# Shaping a nanobody against a Cardiobacterium DUF4878 protein

Target, a DUF4878 domain-containing protein from Cardiobacterium: MKKHLFPLIAALAFPLAHAADSALDAARLFFEAVRDQQGAAAVAQLAIPADQRDAFQKMIDNGDITRIFAEHGGIERFSIDETGVKDTQHQLVRVTVHSKDGNSAPFGDILIIHTDDRGWLVDARSF

Starting binder, a 113-residue nanobody: DVQLVESGGGLVQPGGSLRLSCAASESSVILLSIAWYRQGPGEQRELVAVITKDGIAVYADSVKGRFTISRDNAKNMVYLLMSNLRPEDTAVYYCNRQWLEPWGQGTQVTVSS

This is the structural model for those sequences.
């Protein structure tokens, strides 16, 4: 196989799946930041009152969430599944935590909201 | 340290209505988001509706326009009003803190033609 690359750029189709994928992407980005103790990145994906933002960021940075899973070797990944409960501004996604020792446990059905100015965000009311 | 107790289930004909109740033993839990789930015979437990602590309700497509979730914080209650019931709504219904242990015993709803 070799030489004939199709130079075709198929940019037109990707935006069409944005609503559901965007909520799942918002959740993915948030939970990856939690796994990696990147509190600023986590809060960037979070709808939270401004006066609570610093405390939440510090909780992530300090490993308060990831430490819960230390007995299982730490967090390997989160998986995110649709629940089918949604409307134009809200989606509930099912989050499972997978630990490095192979343990899996429910994290919860987490609310993702669509905002006018920041798109889909994890809603702090889920915590 | 929170117990949610489901009630109000029963046998109903298609097209009928039931109101399910979710009683919280302590007021602190009813200040959180509460969800109704259901599990039909041989099926996985599925999310039906959620109500946030500030009253935003979100529904599965299969129940939109037929079911209404609501809360009465003074009584520490969450309700699911089910209307225009169909045989496929037959299930054990659970209220829960968004997919977390512990689960209650649930309340059976049977829609039989």

The target site spans a loop (T83 to D87), strands carrying H90, L92, R94 and P106 to L111, and helical R125 and S126, followed by F127. The binder meets it with both its CDR loops and its framework. Numbering is sequential along each chain, without an antibody scheme.

All structures and changes in binding here come from computation, not measurement. Each candidate makes swaps in the current lead, the best binder so far.

## S33->T, V58->T, Y59->R and Q98->N

Is binding better after these swaps, or not?

Result: Not. It is predicted to be far worse, and the starting binder stays.

Binder V58, in CDR2, originally rests against target V85, K86, H90 and L92, while Y59 and Q98 form backbone hydrogen bonds with target K86 and D109. The candidate cannot be placed reliably. Polar threonine may suit the V85 and L92 patch poorly, but no swap is isolated.

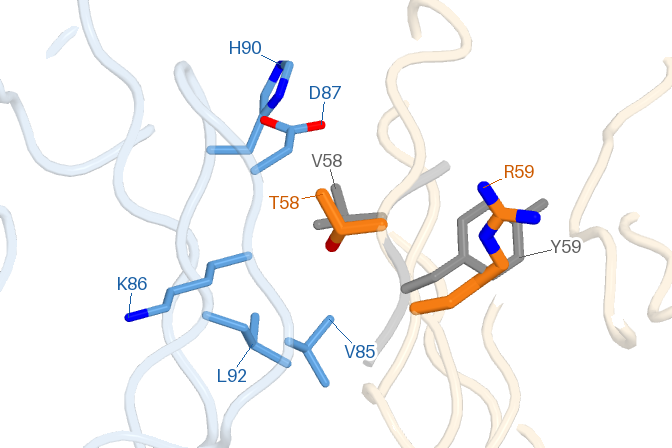
V58->T and Y59->R near target V85, K86, H90 and L92, with old side chains gray, new ones orange and target residues blue. In every panel, a dashed line is a polar contact in that particular model; the text goes by what most predictions agree on, which may be fewer bonds.

## I56->L and W99->F

How does this pair look for binding?

Result: Promising: predicted binding improves, and this becomes the current lead.

Binder L56, in CDR2, lies against target H90 as isoleucine does. In CDR3, the smaller F99 keeps tryptophan's contacts with target R94, P106 and D109 but loses G108. These similar contacts do not explain the gain or show which swap supplies it.

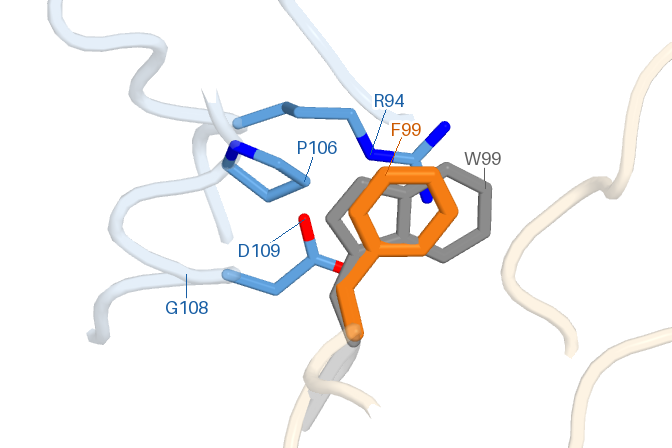
W99->F beside target R94, P106, G108 and D109.

## L56->S

Would L56->S likely compromise the binder's hold on the target?

Result: Yes, severely, by prediction. L56 stays.

Leucine offers target H90 a nonpolar surface, and with serine no dependable complex emerges. Serine is probably too short and polar to cover the histidine ring.

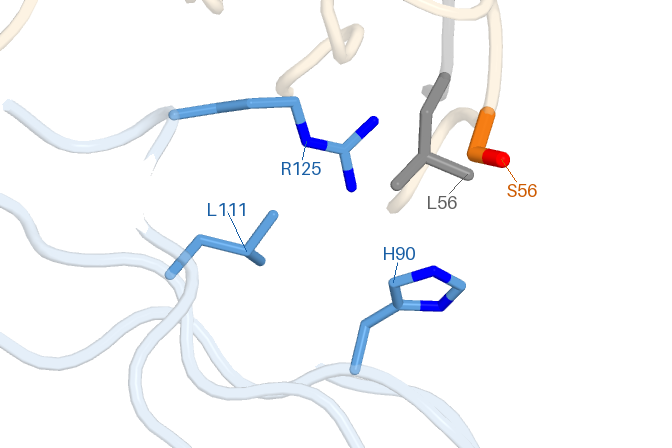
L56->S near target H90, L111 and R125.

## L56->F

Is L56->F positive, negative or null for affinity?

Result: Strongly negative, as computed, so the swap is dropped.

Phenylalanine is hydrophobic like the leucine beside target H90, yet the binder's placement becomes uncertain. Its rigid ring may not fit the available space.

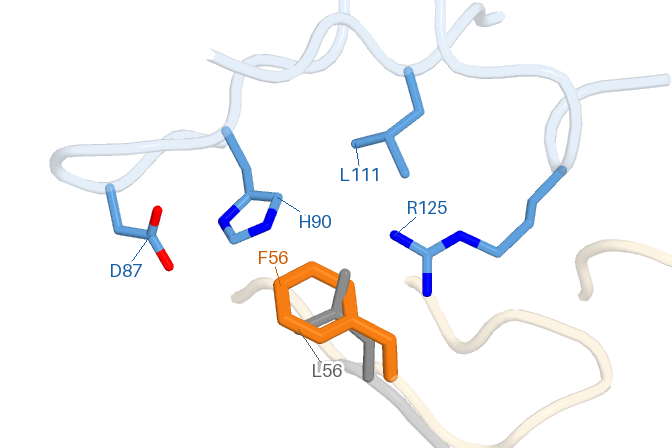
L56->F near target D87, H90, L111 and R125.

## L56->Y

Is binding better after L56->Y, or not?

Result: Not. Modelled binding is far worse, and leucine remains.

No trustworthy arrangement replaces the leucine contact with target H90. Since isoleucine and leucine are accepted while serine and both rings are not, binder position 56 seems to need a medium aliphatic side chain.

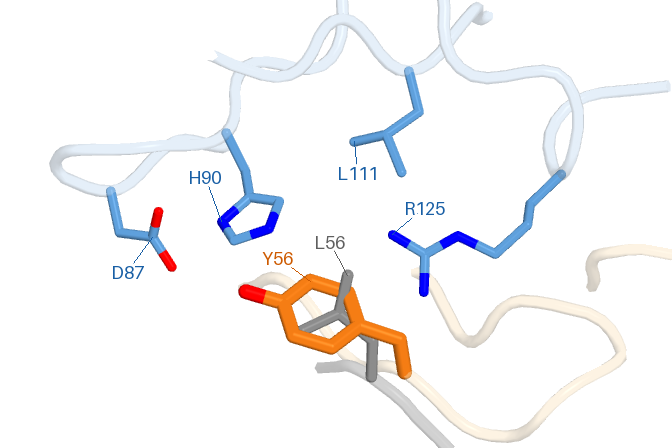
L56->Y near target D87, H90, L111 and R125.

## V58->A, Y59->Q, F99->Y and L100->F

How do these swaps look for binding?

Result: Poor; predicted binding deteriorates sharply, and the current lead stands.

Alanine shortens binder V58, which covers target V85 and L92, while the CDR3 swaps add bulk near target P106. Either could matter, but the modelled complex is too uncertain to assign blame.

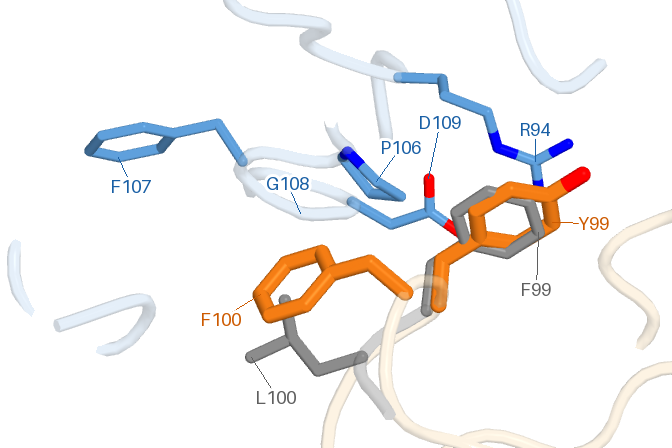
F99->Y and L100->F, overlaid on the current lead's pose, near target R94 and P106 to D109.

## D54->Q and F99->K

Would this pair likely compromise the binder's hold?

Result: Yes, the hold is expected to weaken greatly. Neither swap is kept.

Binder D54, in CDR2, forms a salt bridge with target R125, which neutral glutamine cannot do. Lysine adds positive charge where F99 meets target R94. Both are plausible costs, though the candidate has no reliable bound structure to confirm them.

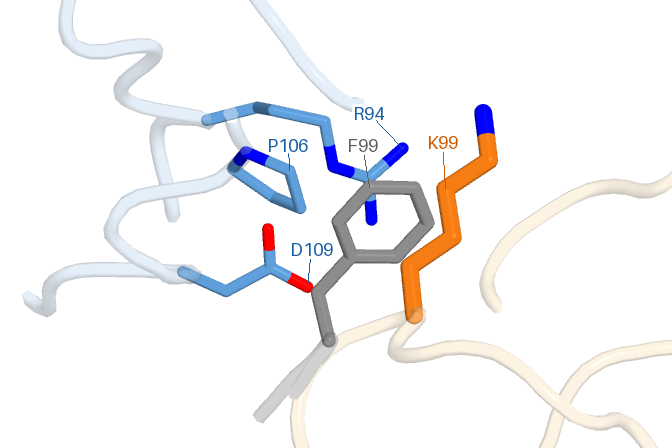
F99->K beside target R94, P106 and D109.

## F99->R

How does F99->R rate for affinity: positive, negative or null?

Result: Negative, by prediction, so F99 stays.

Binder R99 still touches target R94, P106 and D109, but brings its positive charge close to R94. Repulsion probably outweighs any attraction to D109.

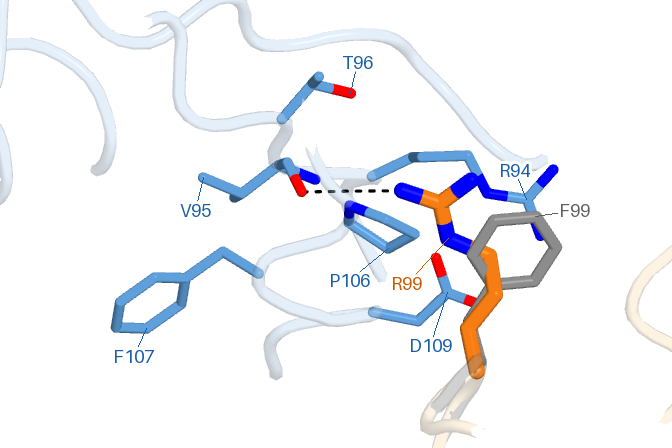
F99->R among target R94, T96, P106 and D109.

## L56->Y, Y59->I, F99->R and L100->Q

Is binding better after this combination, or not?

Result: Not. It is computed to be far worse, and the candidate is set aside.

No convincing binding position is found. Y56, at the position facing target H90, and R99, by target R94, each hurt alone, so the result says little about the other swaps.

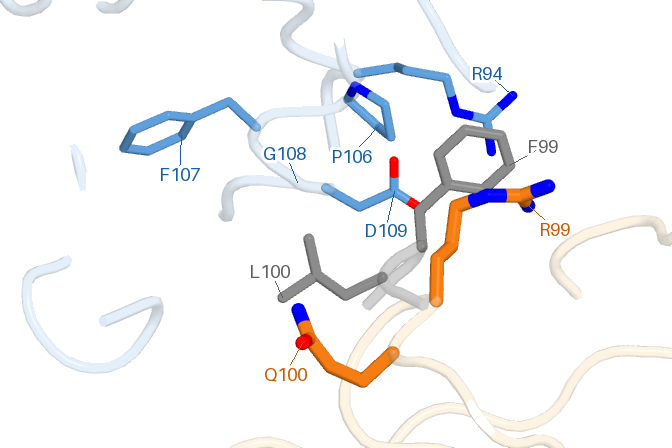
F99->R and L100->Q near target R94 and P106 to D109.

## L32->P, A57->T, Q98->R and F99->G

How does this set look for binding?

Result: Promising: modelled binding improves, and all four swaps enter the current lead.

Binder R98 keeps glutamine's backbone pairing with target D109 and gains a hydrogen bond to the backbone of target F107. G99 gives up the ring's packing and only grazes D109, while unchanged binder R97 now bonds to the backbone of target F127. Binder P32 makes no lasting contact, and T57 just brushes target D87.

Glycine's flexibility may let CDR3 settle differently, but no single swap can take the credit.

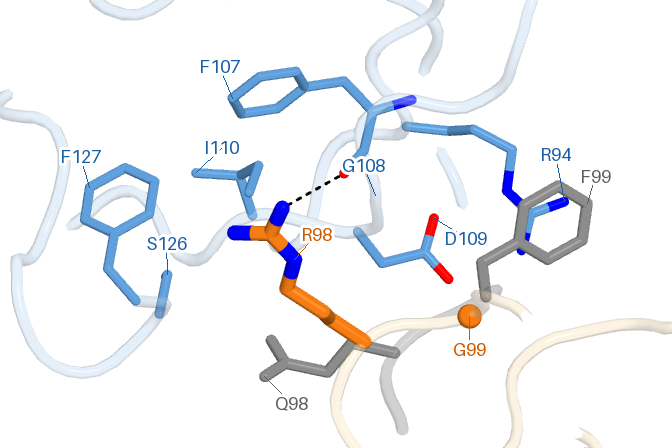
Q98->R and F99->G near target R94, F107, D109 and F127.

## V50->Y, D54->Y, T57->Y and R98->M

Would these swaps likely compromise the hold on the target?

Result: Yes, a large loss is predicted. None carries forward.

Binder Y50 reaches target L111 as well as L92, but Y54 touches target R125 without a salt bridge, and Y57 makes no stable contact. M98 retains backbone pairing with target D109 but loses the F107 bond. Binder R97 also loses its bond to target F127, and binder Y37 its packing against D109. Added bulk apparently cannot replace these interactions.

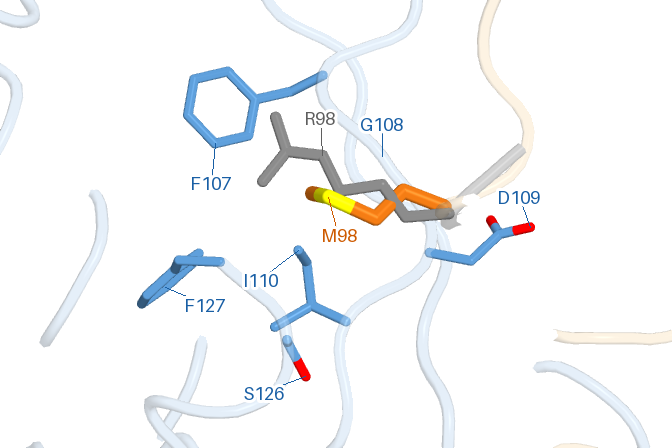
R98->M beside target F107, G108, D109 and I110.

## T52->V, D54->T, R97->K and L100->W

Are these swaps positive, negative or null for affinity?

Result: Heavily negative, as modelled. The current lead is retained.

Binder V52 still rests on target R125, but T54 offers that arginine a hydrogen bond in place of a salt bridge. K97 loses the bond to target F127. W100 contacts target F107 and bonds to its backbone, but gives up leucine's contacts with P106 and G108. The lost charge pair is one suspect among several.

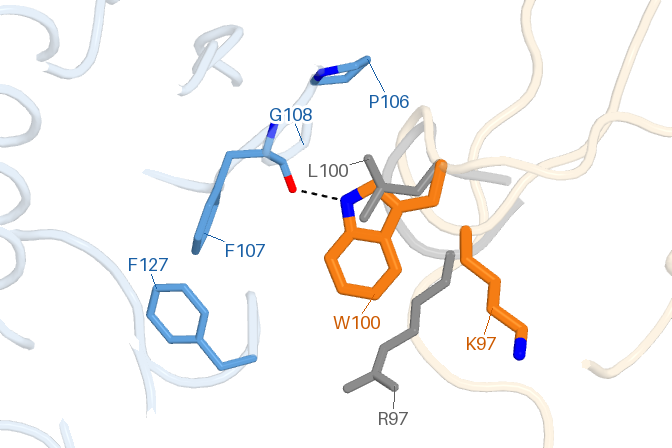
L100->W and R97->K near target P106, F107, G108 and F127.

## V50->I

Is binding better after V50->I, or not?

Result: Not better; predicted binding is about the same, and V50 stays.

Both CDR2 side chains sit against target L92. The extra carbon seems tolerated but brings no evident benefit, even with a new contact between binder L47 and target D109.

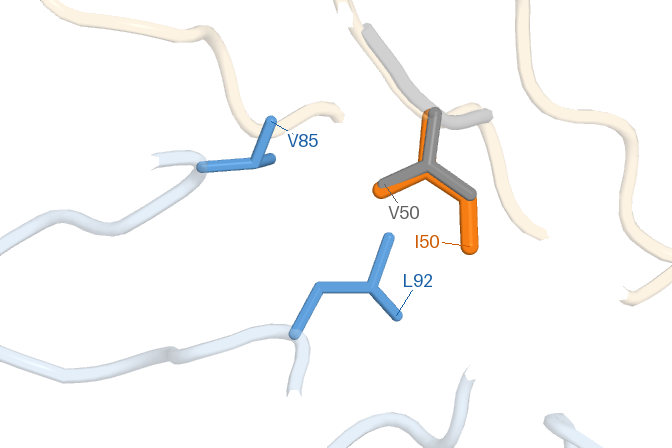
V50->I beside target V85 and L92.

## S33->T, D54->G, Y59->L and R98->T

How does this combination look for binding?

Result: Poor; computed binding falls steeply, and the swaps are discarded.

In the current lead, binder S33 and D54 engage target R125, Y59 bonds to target K86, and R98 to target F107 and D109. The candidate's position is unresolved. Removing the D54 charge and the long R98 side chain may both contribute.

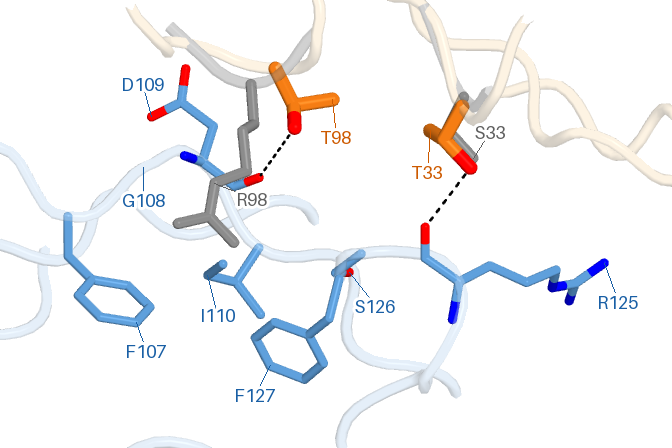
R98->T and S33->T near target F107, D109, R125 and S126.

## S33->M

Would S33->M likely compromise the binder's hold?

Result: Unlikely; the hold is predicted to tighten, and M33 joins the current lead.

This CDR1 swap trades serine's hydrogen bond to the backbone of target R125 for packing against target S126. Binder V58 and R98 gain contacts with target L92 and I110, respectively, although binder R97 loses its bond to target F127. Long, flexible methionine may fill space that serine leaves open, outweighing the lost bonds.

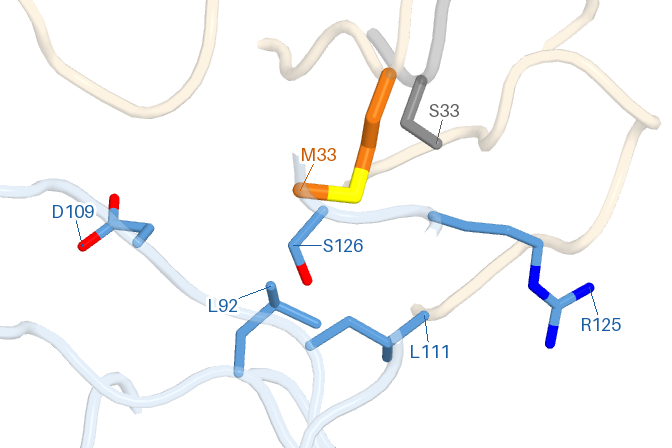
S33->M near target D109, L111, R125 and S126.

## V58->L and Y59->H

How does this pair rate for affinity: positive, negative or null?

Result: Roughly null, by prediction, so the current lead is unchanged.

Binder L58 keeps target H90 and L92 and exchanges V85 and K86 for D87. H59 loses the backbone bond to target K86 and only skims V85, while binder Y37 loses its packing against target D109. Either leucine compensates or those contacts are dispensable.

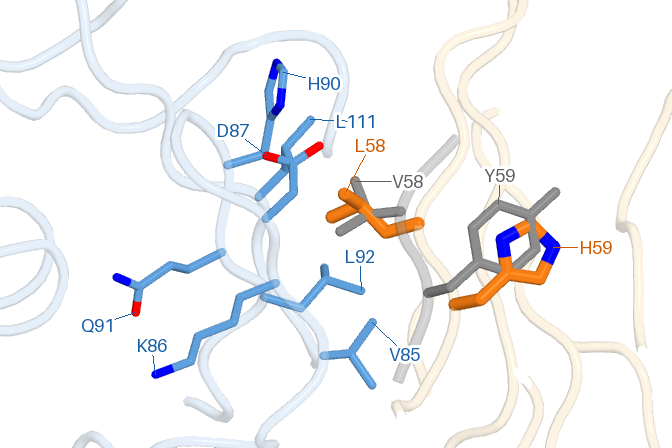
V58->L and Y59->H near target V85, K86, D87, H90 and L92.

## The best design and what the target wants

The best design carries L32->P, S33->M, I56->L, A57->T, Q98->R and W99->G, and is predicted to bind far better than the start, with a confidently modelled interface.

Its sequence: DVQLVESGGGLVQPGGSLRLSCAASESSVILPMIAWYRQGPGEQRELVAVITKDGLTVYADSVKGRFTISRDNAKNMVYLLMSNLRPEDTAVYYCNRRGLEPWGQGTQVTVSS

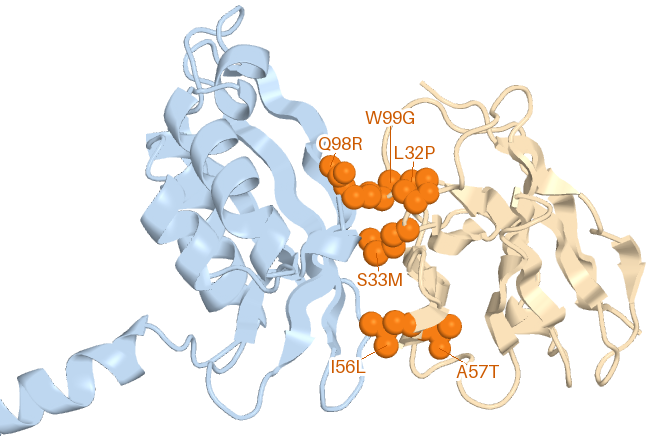
The whole final complex, with the target pale blue, the binder pale orange and side chains that differ from the start as orange spheres.

The predictions favor aliphatic binder side chains over target V85, H90 and L92, supplied by L47, V50, L56 and V58. Single swaps give the clearest support to leucine at 56 and to methionine at 33, against target S126.

Around that patch, the favored design pairs acidic D54 with target R125, with binder T52 alongside. Binder R98 and L100 follow the target strand from P106 to I110, and position 99 needs no ring in this setting. Binder Y37 hydrogen-bonds to target D109, and binder Y59 and K64 to the backbone of target K86. Support for D54, R98 and G99 comes only from combined swaps.

The predictions argue against serine or an aromatic ring at binder position 56, positive charge at 99 near target R94 and, less certainly, losing the acid at 54 or making 58 smaller or polar.